# Mutating a nanobody against a DUF3224 protein

The target is a DUF3224 domain-containing protein, possibly just one domain of it.

Target sequence: MSENPRLPAACLLLALAVAGGVSPGARAAEPPSSPPPAREAPMTQHAQGLFDVKLSPLDLHDKAGGDARRGRMALDKTFHGDLDATGSGEMLTAAGDAQGSAGYVAIERVTGTLHGRSGSFALQHSGTLTRGTPELSITVVPDSGTGALAGISGRMTITISDGKHHYDFRYTLPQP

The site lies mostly on strands, which present hydrophobic side chains such as V53, L55, M73, M91 and Y104, and is bordered by loops that include R69 and G96 to S101. The binder is a nanobody, numbered sequentially rather than by an antibody scheme.

Starting sequence: EVQLVESGGGLVQAGGSLRLSCVASGITSGSHYMAWYRQPPGNERDWVATIGPFYISYADSVKGRFTVSRDNAKNTLYLQMNSLEPEDTATYYCWDDDNKIWGQGTLVTVSS

Backbone model:
Amino acid sequence: MSENPRLPAACLLLALAVAGGVSPGARAAEPPSSPPPAREAPMTQHAQGLFDVKLSPLDLHDKAGGDARRGRMALDKTFHGDLDATGSGEMLTAAGDAQGSAGYVAIERVTGTLHGRSGSFALQHSGTLTRGTPELSITVVPDSGTGALAGISGRMTITISDGKHHYDFRYTLPQP
Amino acid sequence: EVQLVESGGGLVQAGGSLRLSCVASGITSGSHYMAWYRQPPGNERDWVATIGPFYISYADSVKGRFTVSRDNAKNTLYLQMNSLEPEDTATYYCWDDDNKIWGQGTLVTVSS
Repeated sequence: MSENPRLPAACLLLALAVAGGVSPGARAAEPPSSPPPAREAPMTQHAQGLFDVKLSPLDLHDKAGGDARRGRMALDKTFHGDLDATGSGEMLTAAGDAQGSAGYVAIERVTGTLHGRSGSFALQHSGTLTRGTPELSITVVPDSGTGALAGISGRMTITISDGKHHYDFRYTLPQP
Repeated sequence: EVQLVESGGGLVQAGGSLRLSCVASGITSGSHYMAWYRQPPGNERDWVATIGPFYISYADSVKGRFTVSRDNAKNTLYLQMNSLEPEDTATYYCWDDDNKIWGQGTLVTVSS
């Protein structure tokens, strides 16, 4: 039944060590008064589940050029589980000359709930296949969060197992 | 010459199954995104399924009943169609999006 493209295990961007703390320099010679509050550390959270995706070919804007090595597709997703949302966007593809070499980029907006918080955010994709070896990066577009998801940042990985698409979304939200 | 050749169509009773094949003949390089379409009698060609390096996707009308797969060593795309309904009656086409090539089509007729 299933085709299982060989996506690597997600490259988790452990982008930042969060340092929490009270300002050490606030102690110079002043009477006991509190230093300014420490900057709150964002906590990394994980959201998991399945998603469905539709990829429907679209015409390229420059179709008179007839470039058979590029493509455009509508990208529509439904996320289930911790992210209960829909995604809508587009994908652009290019094939390389070597067998099994290709790339794609995509932008999609995801709208719904994430661990019960309502809002939206955008994802940007960069995927490559290098003679059969896939690499995929899916990250939150900076400052694209809305509603209860304002300030969201994160990275999503996907896997295909038995024809099912699984996501693992590692994200942060600003503390209130 | 690069061509896509579908096979496996035919007459089937409602509730039955068929497996369609699409074999690339000639040299086909970079066939990473391939799709199935269908054209019901008297209607436009509708998208059915897409398979690519990172994703497999289906139209709502066939999800759960149809499965697209591929064998890259044989340059063959498959469509397993289960629980067929009369509304699935159509000519089924293979599409290679990378090379912009259509197959010739294979007719599927589902009788009630």

All structures and outcomes here are computed, not measured. Each step mutates the incumbent, meaning the best design so far, and is compared with it.

## Step 1: Y55W and Y58N

Q: In CDR2, binder Y55 nestles among target F51, V53, L55 and M91 and hydrogen-bonds to Y104 and H125, while binder Y58 only grazes target V53 and K54. Do Y55W and Y58N make a better or a worse binder?

A: A worse one, by prediction. The variant has no reliable pose. Tryptophan may be too bulky for the pocket, though Y58N could also contribute.

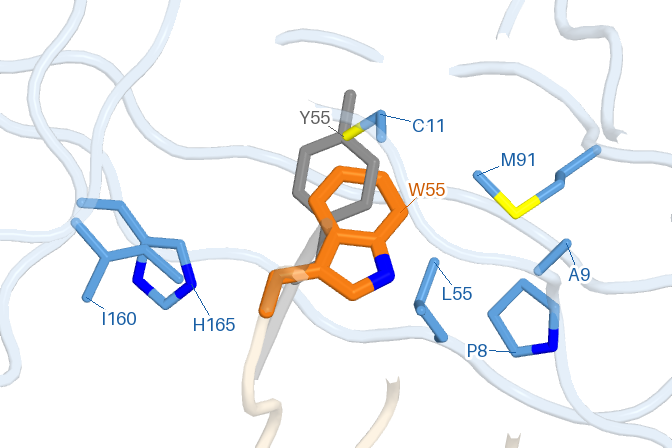
Y55W near target L55, M91, I160 and H165, with the old side chain gray, the new one orange and target residues blue. The close-ups each come from a single predicted structure, whose polar contacts are dashed; the text counts only contacts that most of the models share.

## Step 2: S29Y

Q: Binder S29, in CDR1, lightly brushes target R69 and D97. Does S29Y favour binding or disfavour it?

A: Disfavours it, in the model. The binder adopts a different pose, in which tyrosine finds no lasting partner. A large ring may not fit here in the original arrangement.

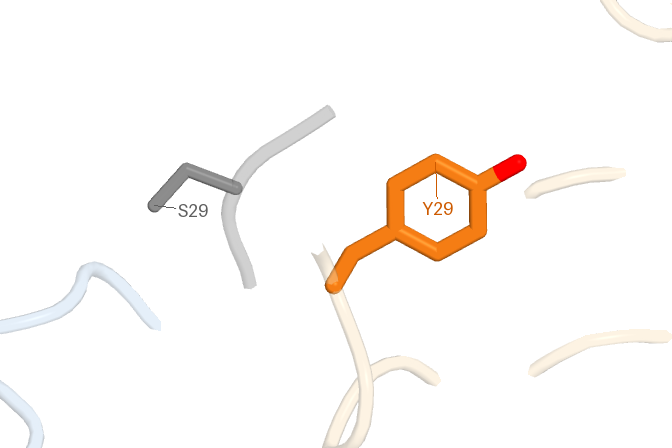
S29Y, with the old binder laid onto the new pose and no target residue close enough to draw.

## Step 3: T50E and Y55K

Q: In CDR2, binder T50 hydrogen-bonds to the backbone of target L55, and binder Y55 fills the pocket beside it. Tighter or looser binding after T50E and Y55K?

A: Far looser, as predicted, with no dependable pose. Burying charges against a hydrophobic surface is probably costly, but the two mutations cannot be judged separately.

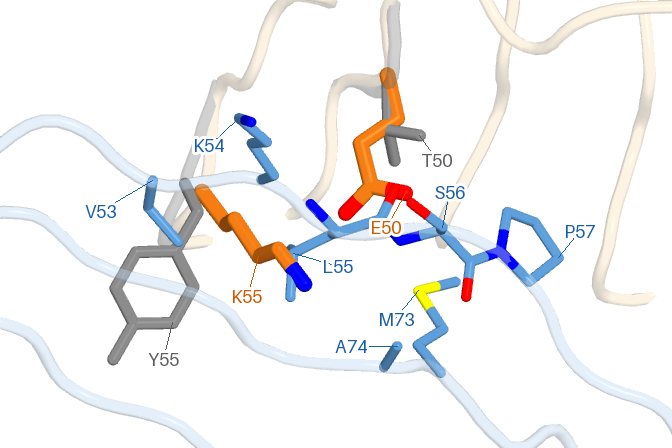
T50E and Y55K laid onto the earlier pose, near target V53, K54, L55 and M73.

## Step 4: P53K

Q: Binder P53, in CDR2, rests against target L129. Is the P53K variant an improvement over the incumbent?

A: No, it is a large predicted setback, and its placement is uncertain. Lysine trades a compact, rigid ring for a long charged chain, which may disturb the loop presenting binder F54 and Y55.

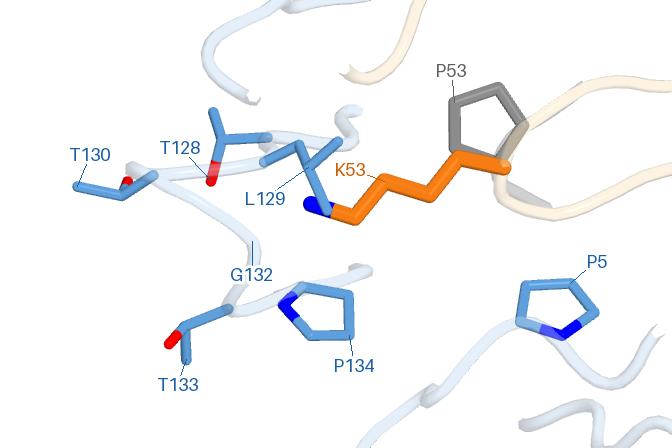
P53K laid onto the earlier pose, near target T128, L129, T130 and P134.

## Step 5: Y55L and N99E

Q: Binder Y55 occupies the pocket by target F51 and Y104, and binder N99, in CDR3, hydrogen-bonds to target R69. Do Y55L and N99E make this a weaker binder?

A: Yes, weaker in the model, with no trustworthy pose. Leucine is hydrophobic but may fill the pocket less well than a flat ring. The share due to N99E is unknown.

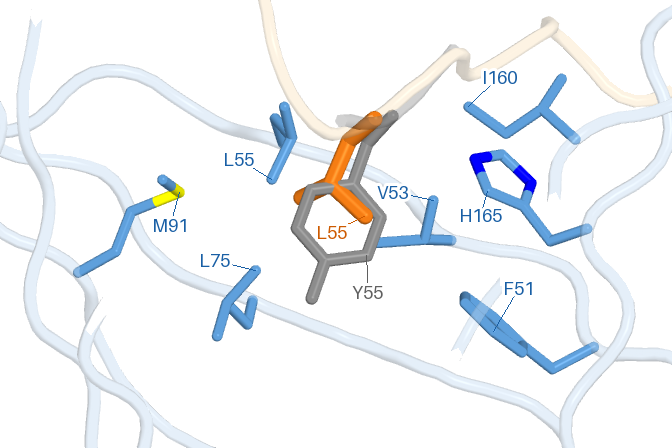
Y55L near target F51, V53, L55 and M91.

## Step 6: T28S

Q: Binder T28, in CDR1, has no persistent contact with the target. Would T28S be expected to raise or lower binding?

A: Neither; predicted binding is about unchanged. Serine just reaches target Q99, and the missing methyl group seems to matter little in this pose. The starting design remains the incumbent.

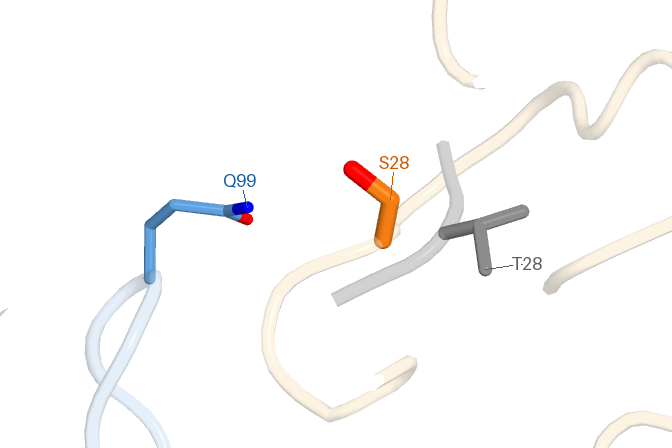
T28S beside target Q99.

## Step 7: S29A and Y55F

Q: Binder S29 skims target R69 and D97, while binder Y55 combines hydrophobic contact with hydrogen bonds to target Y104 and H125. Do S29A and Y55F yield a better binder or a worse one?

A: A better one, by prediction, and both are carried forward. Binder F55 lies against target F51, V53, M91 and Y104, and binder A29 grazes target Q99.

The pose shifts: binder T28 meets target A98 and Q99, and the backbone of binder G30 hydrogen-bonds to that glutamine. Binder H32 leaves target G100 and A102, and binder P53 leaves target L129. The pocket may prefer a ring with no hydroxyl to bury, but neither mutation can take sole credit.

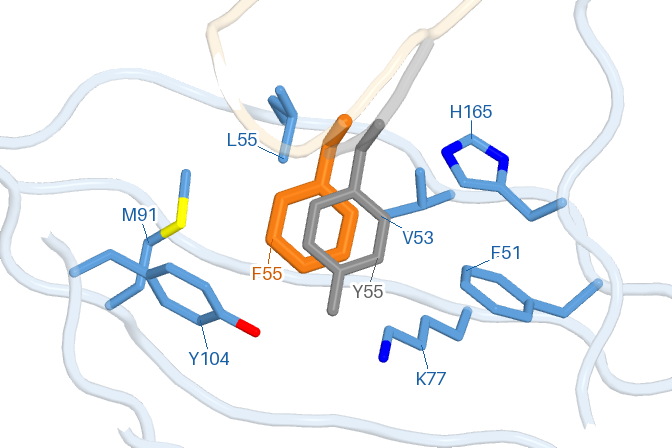
Y55F among target F51, V53, L55, M91 and Y104.

## Step 8: P53G

Q: Binder P53 now sits against target A102. Does P53G favour or disfavour binding?

A: Strongly disfavours it, in the model, leaving no reliable pose. Glycine removes the ring and frees the backbone. Since lysine also fares poorly, proline probably helps hold CDR2 in shape.

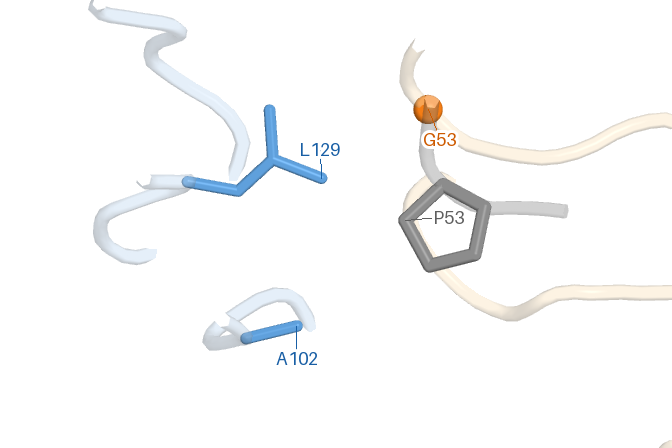
P53G near target A102 and L129.

## Step 9: D98Y

Q: Binder D98, in CDR3, makes only glancing contact with target A68, R69 and A95. Tighter or looser after D98Y?

A: Tighter, as predicted, and Y98 joins the incumbent. The tyrosine lies against target A68, R69, R70 and A95 and hydrogen-bonds to T93. Binder S57 also gains contact with target L55, including a hydrogen bond to its backbone. The broad ring likely covers a surface that aspartate hardly reaches.

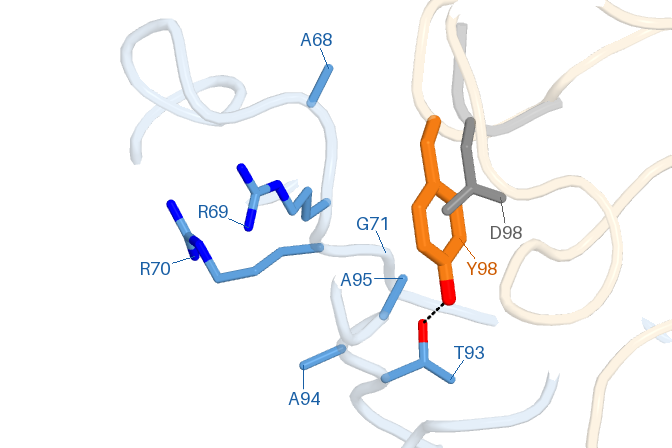
D98Y among target A68, R69, R70, T93 and A95.

## Step 10: N99I

Q: Binder N99 now only brushes target A68. Does N99I improve on the incumbent?

A: No, the prediction is worse. Isoleucine makes the same faint contact, while in CDR1 binder T28 and S31 lose links to target A98, and binder G30 loses its bond to target Q99. The local contacts do not explain this, so the effect may be indirect.

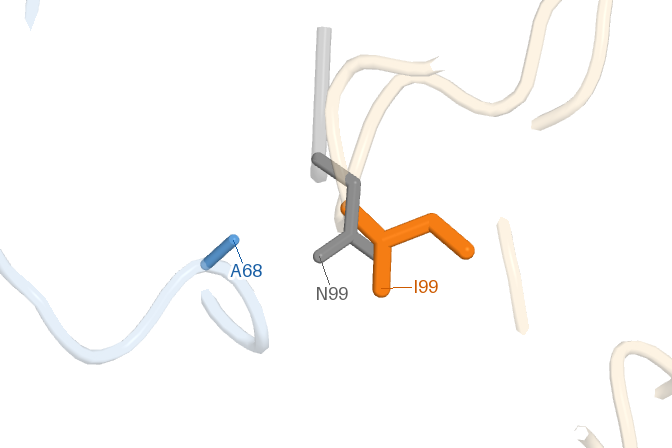
N99I beside target A68.

## Step 11: Y98R

Q: Binder Y98 covers target A68, R69, R70 and A95 and hydrogen-bonds to T93. Does Y98R weaken the binder?

A: Yes, greatly, in the model. Arginine puts a positive charge near target R69, so repulsion probably compounds the loss of the ring. Binder T28, G30 and Y33 also lose contacts with target A98, Q99 and T93, respectively.

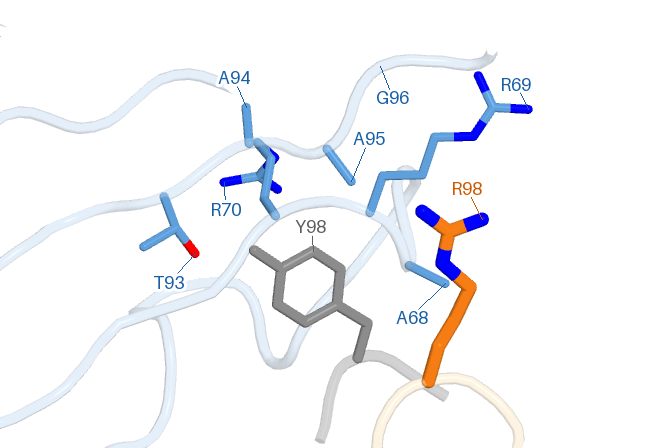
Y98R near target R69, R70, T93 and A95.

## Step 12: D97E and N99S

Q: In CDR3, binder D97 leans on target P57, and binder N99 grazes target A68. Would D97E and N99S be expected to raise or lower binding?

A: Raise it, most likely, and this variant becomes the incumbent. Binder E97 still rests on target P57, binder S99 has no stable contact, and binder S57 loses its hydrogen bond to the backbone of target L55. These contacts do not account for the gain, and neither mutation is tested alone.

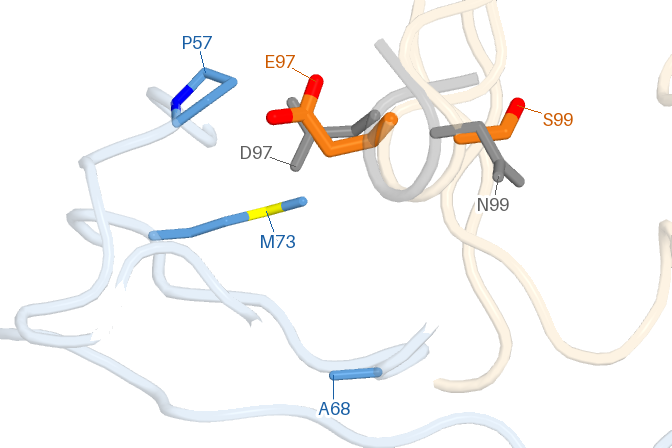
D97E and N99S near target P57, A68 and M73.

## Step 13: S57I

Q: Binder S57, in CDR2, hydrogen-bonds to the backbone of target V53 and touches L55. Does S57I give a better or a worse binder?

A: A much worse one, by prediction. Isoleucine contacts target V53, K54 and L55, but its side chain cannot hydrogen-bond. Binder F55 loses contact with target V53, and framework residue N72 loses its bond to target Q99. A small polar group apparently suits this exposed backbone better than hydrophobic bulk.

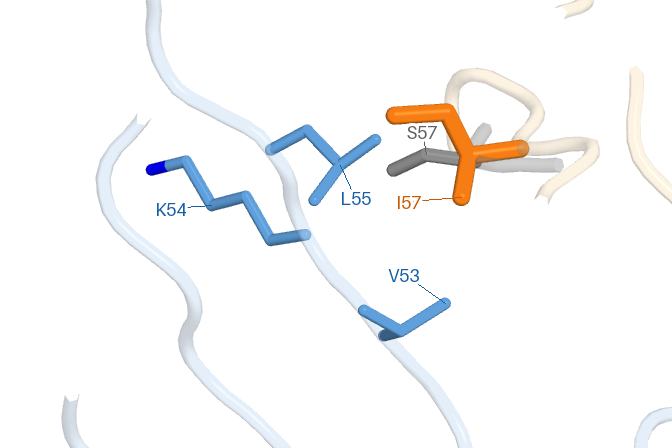
S57I against target V53, K54 and L55.

## Step 14: Y33F and F55Y

Q: Binder Y33, in CDR1, lies on target L55, M73, M91 and T93, and binder F55 contacts target F51, V53, L55, M91 and Y104. Do Y33F and F55Y favour or disfavour binding?

A: They strongly disfavour it, in the model. Binder F33 keeps the same partners. Binder Y55 reaches target K77 and I158 and hydrogen-bonds to Y104, but both it and binder S57 lose contact with target L55. The result fits a preference for phenylalanine at 55, though the hydroxyl removed at 33 could matter too.

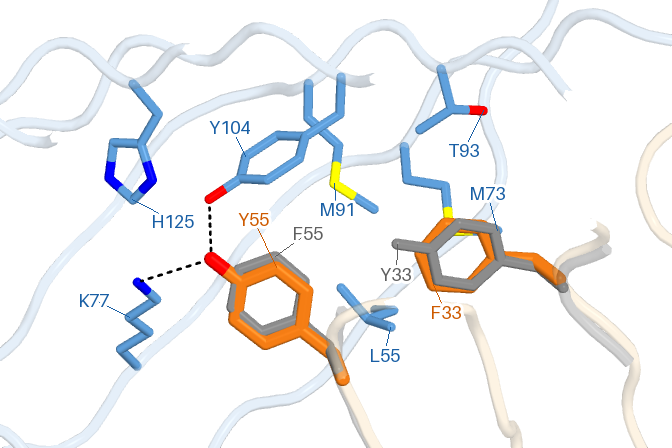
Y33F and F55Y among target L55, M73, K77, M91, T93 and Y104.

## Step 15: H32I and Y33N

Q: In CDR1, binder H32 just reaches target A95, while binder Y33 spans target L55, M73, M91 and T93. Tighter or looser after H32I and Y33N?

A: Much looser, as predicted. Binder I32 remains marginal, and binder N33 only skims target L55, M73 and T93. A new salt bridge from binder K63 to target D52 does not compensate. Uncovering the hydrophobic patch is the likeliest cause, although H32I may contribute.

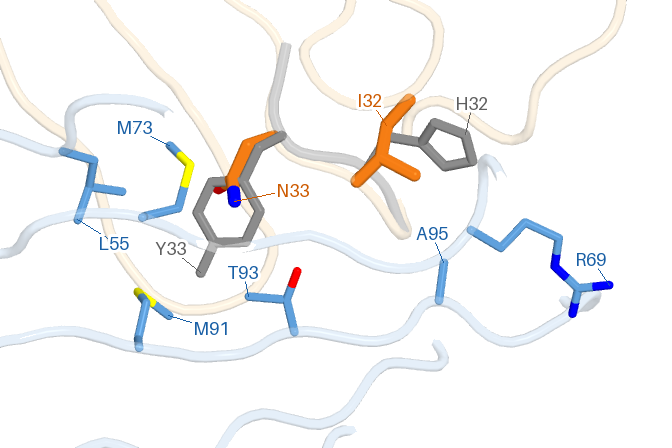
H32I and Y33N near target L55, M73, M91, T93 and A95.

## Step 16: G30K and I56Y

Q: Binder G30 in CDR1 and I56 in CDR2 hydrogen-bond through their backbones to target Q99 and H165, respectively. Are G30K and I56Y an improvement?

A: No, they are a large predicted setback. Binder Y56 keeps its backbone bond, contacts target I160, G163 and H165, and hydrogen-bonds to the backbone of G163 and K164. Binder K30 touches target G100 but loses the Q99 bond, and binder T28 and S31 lose contacts nearby. Replacing glycine may distort CDR1 enough to outweigh the additions, but the pairing leaves this uncertain.

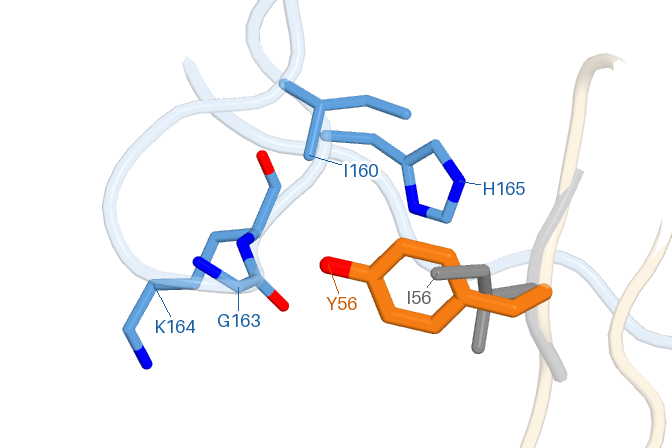
I56Y beside target I160, G163, K164 and H165.

## The resulting design

The overall best is the step 12 variant, carrying S29A, Y55F, D97E, D98Y and N99S. It has a confidently modelled interface and is predicted to bind far better than the start.

Final sequence: EVQLVESGGGLVQAGGSLRLSCVASGITAGSHYMAWYRQPPGNERDWVATIGPFFISYADSVKGRFTVSRDNAKNTLYLQMNSLEPEDTATYYCWDEYSKIWGQGTLVTVSS

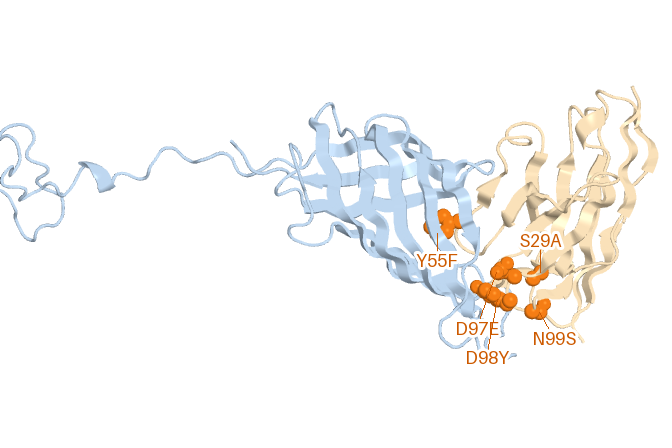
The final complex, with the target pale blue, the binder pale orange and side chains that differ from the start as orange spheres.

## What this target wants

The predictions favour aromatic rings over the target's strands. Binder Y33 covers target L55, M73, M91 and T93; binder F55 fills the pocket by target F51, V53 and Y104; and binder Y98 lies along target R69 to G71, hydrogen-bonding to T93. Binder F54, never mutated here, spreads from target A102 to L129 and L136.

Around these rings, the models favour proline at binder 53 and a small hydrogen-bonding side chain at 57. The best design also has small residues at 29 to 31, beside the target's A98 to S101 loop, with glutamate at 97 and serine at 99, a pair supported only jointly.

The predictions argue against positive charge near target R69, a large ring at binder 29, isoleucine at 57 or 99, and replacing P53. Less directly, they discourage charged or non-aromatic residues at 33 and 55, and added contacts that come at the expense of CDR1's hold on its target loop.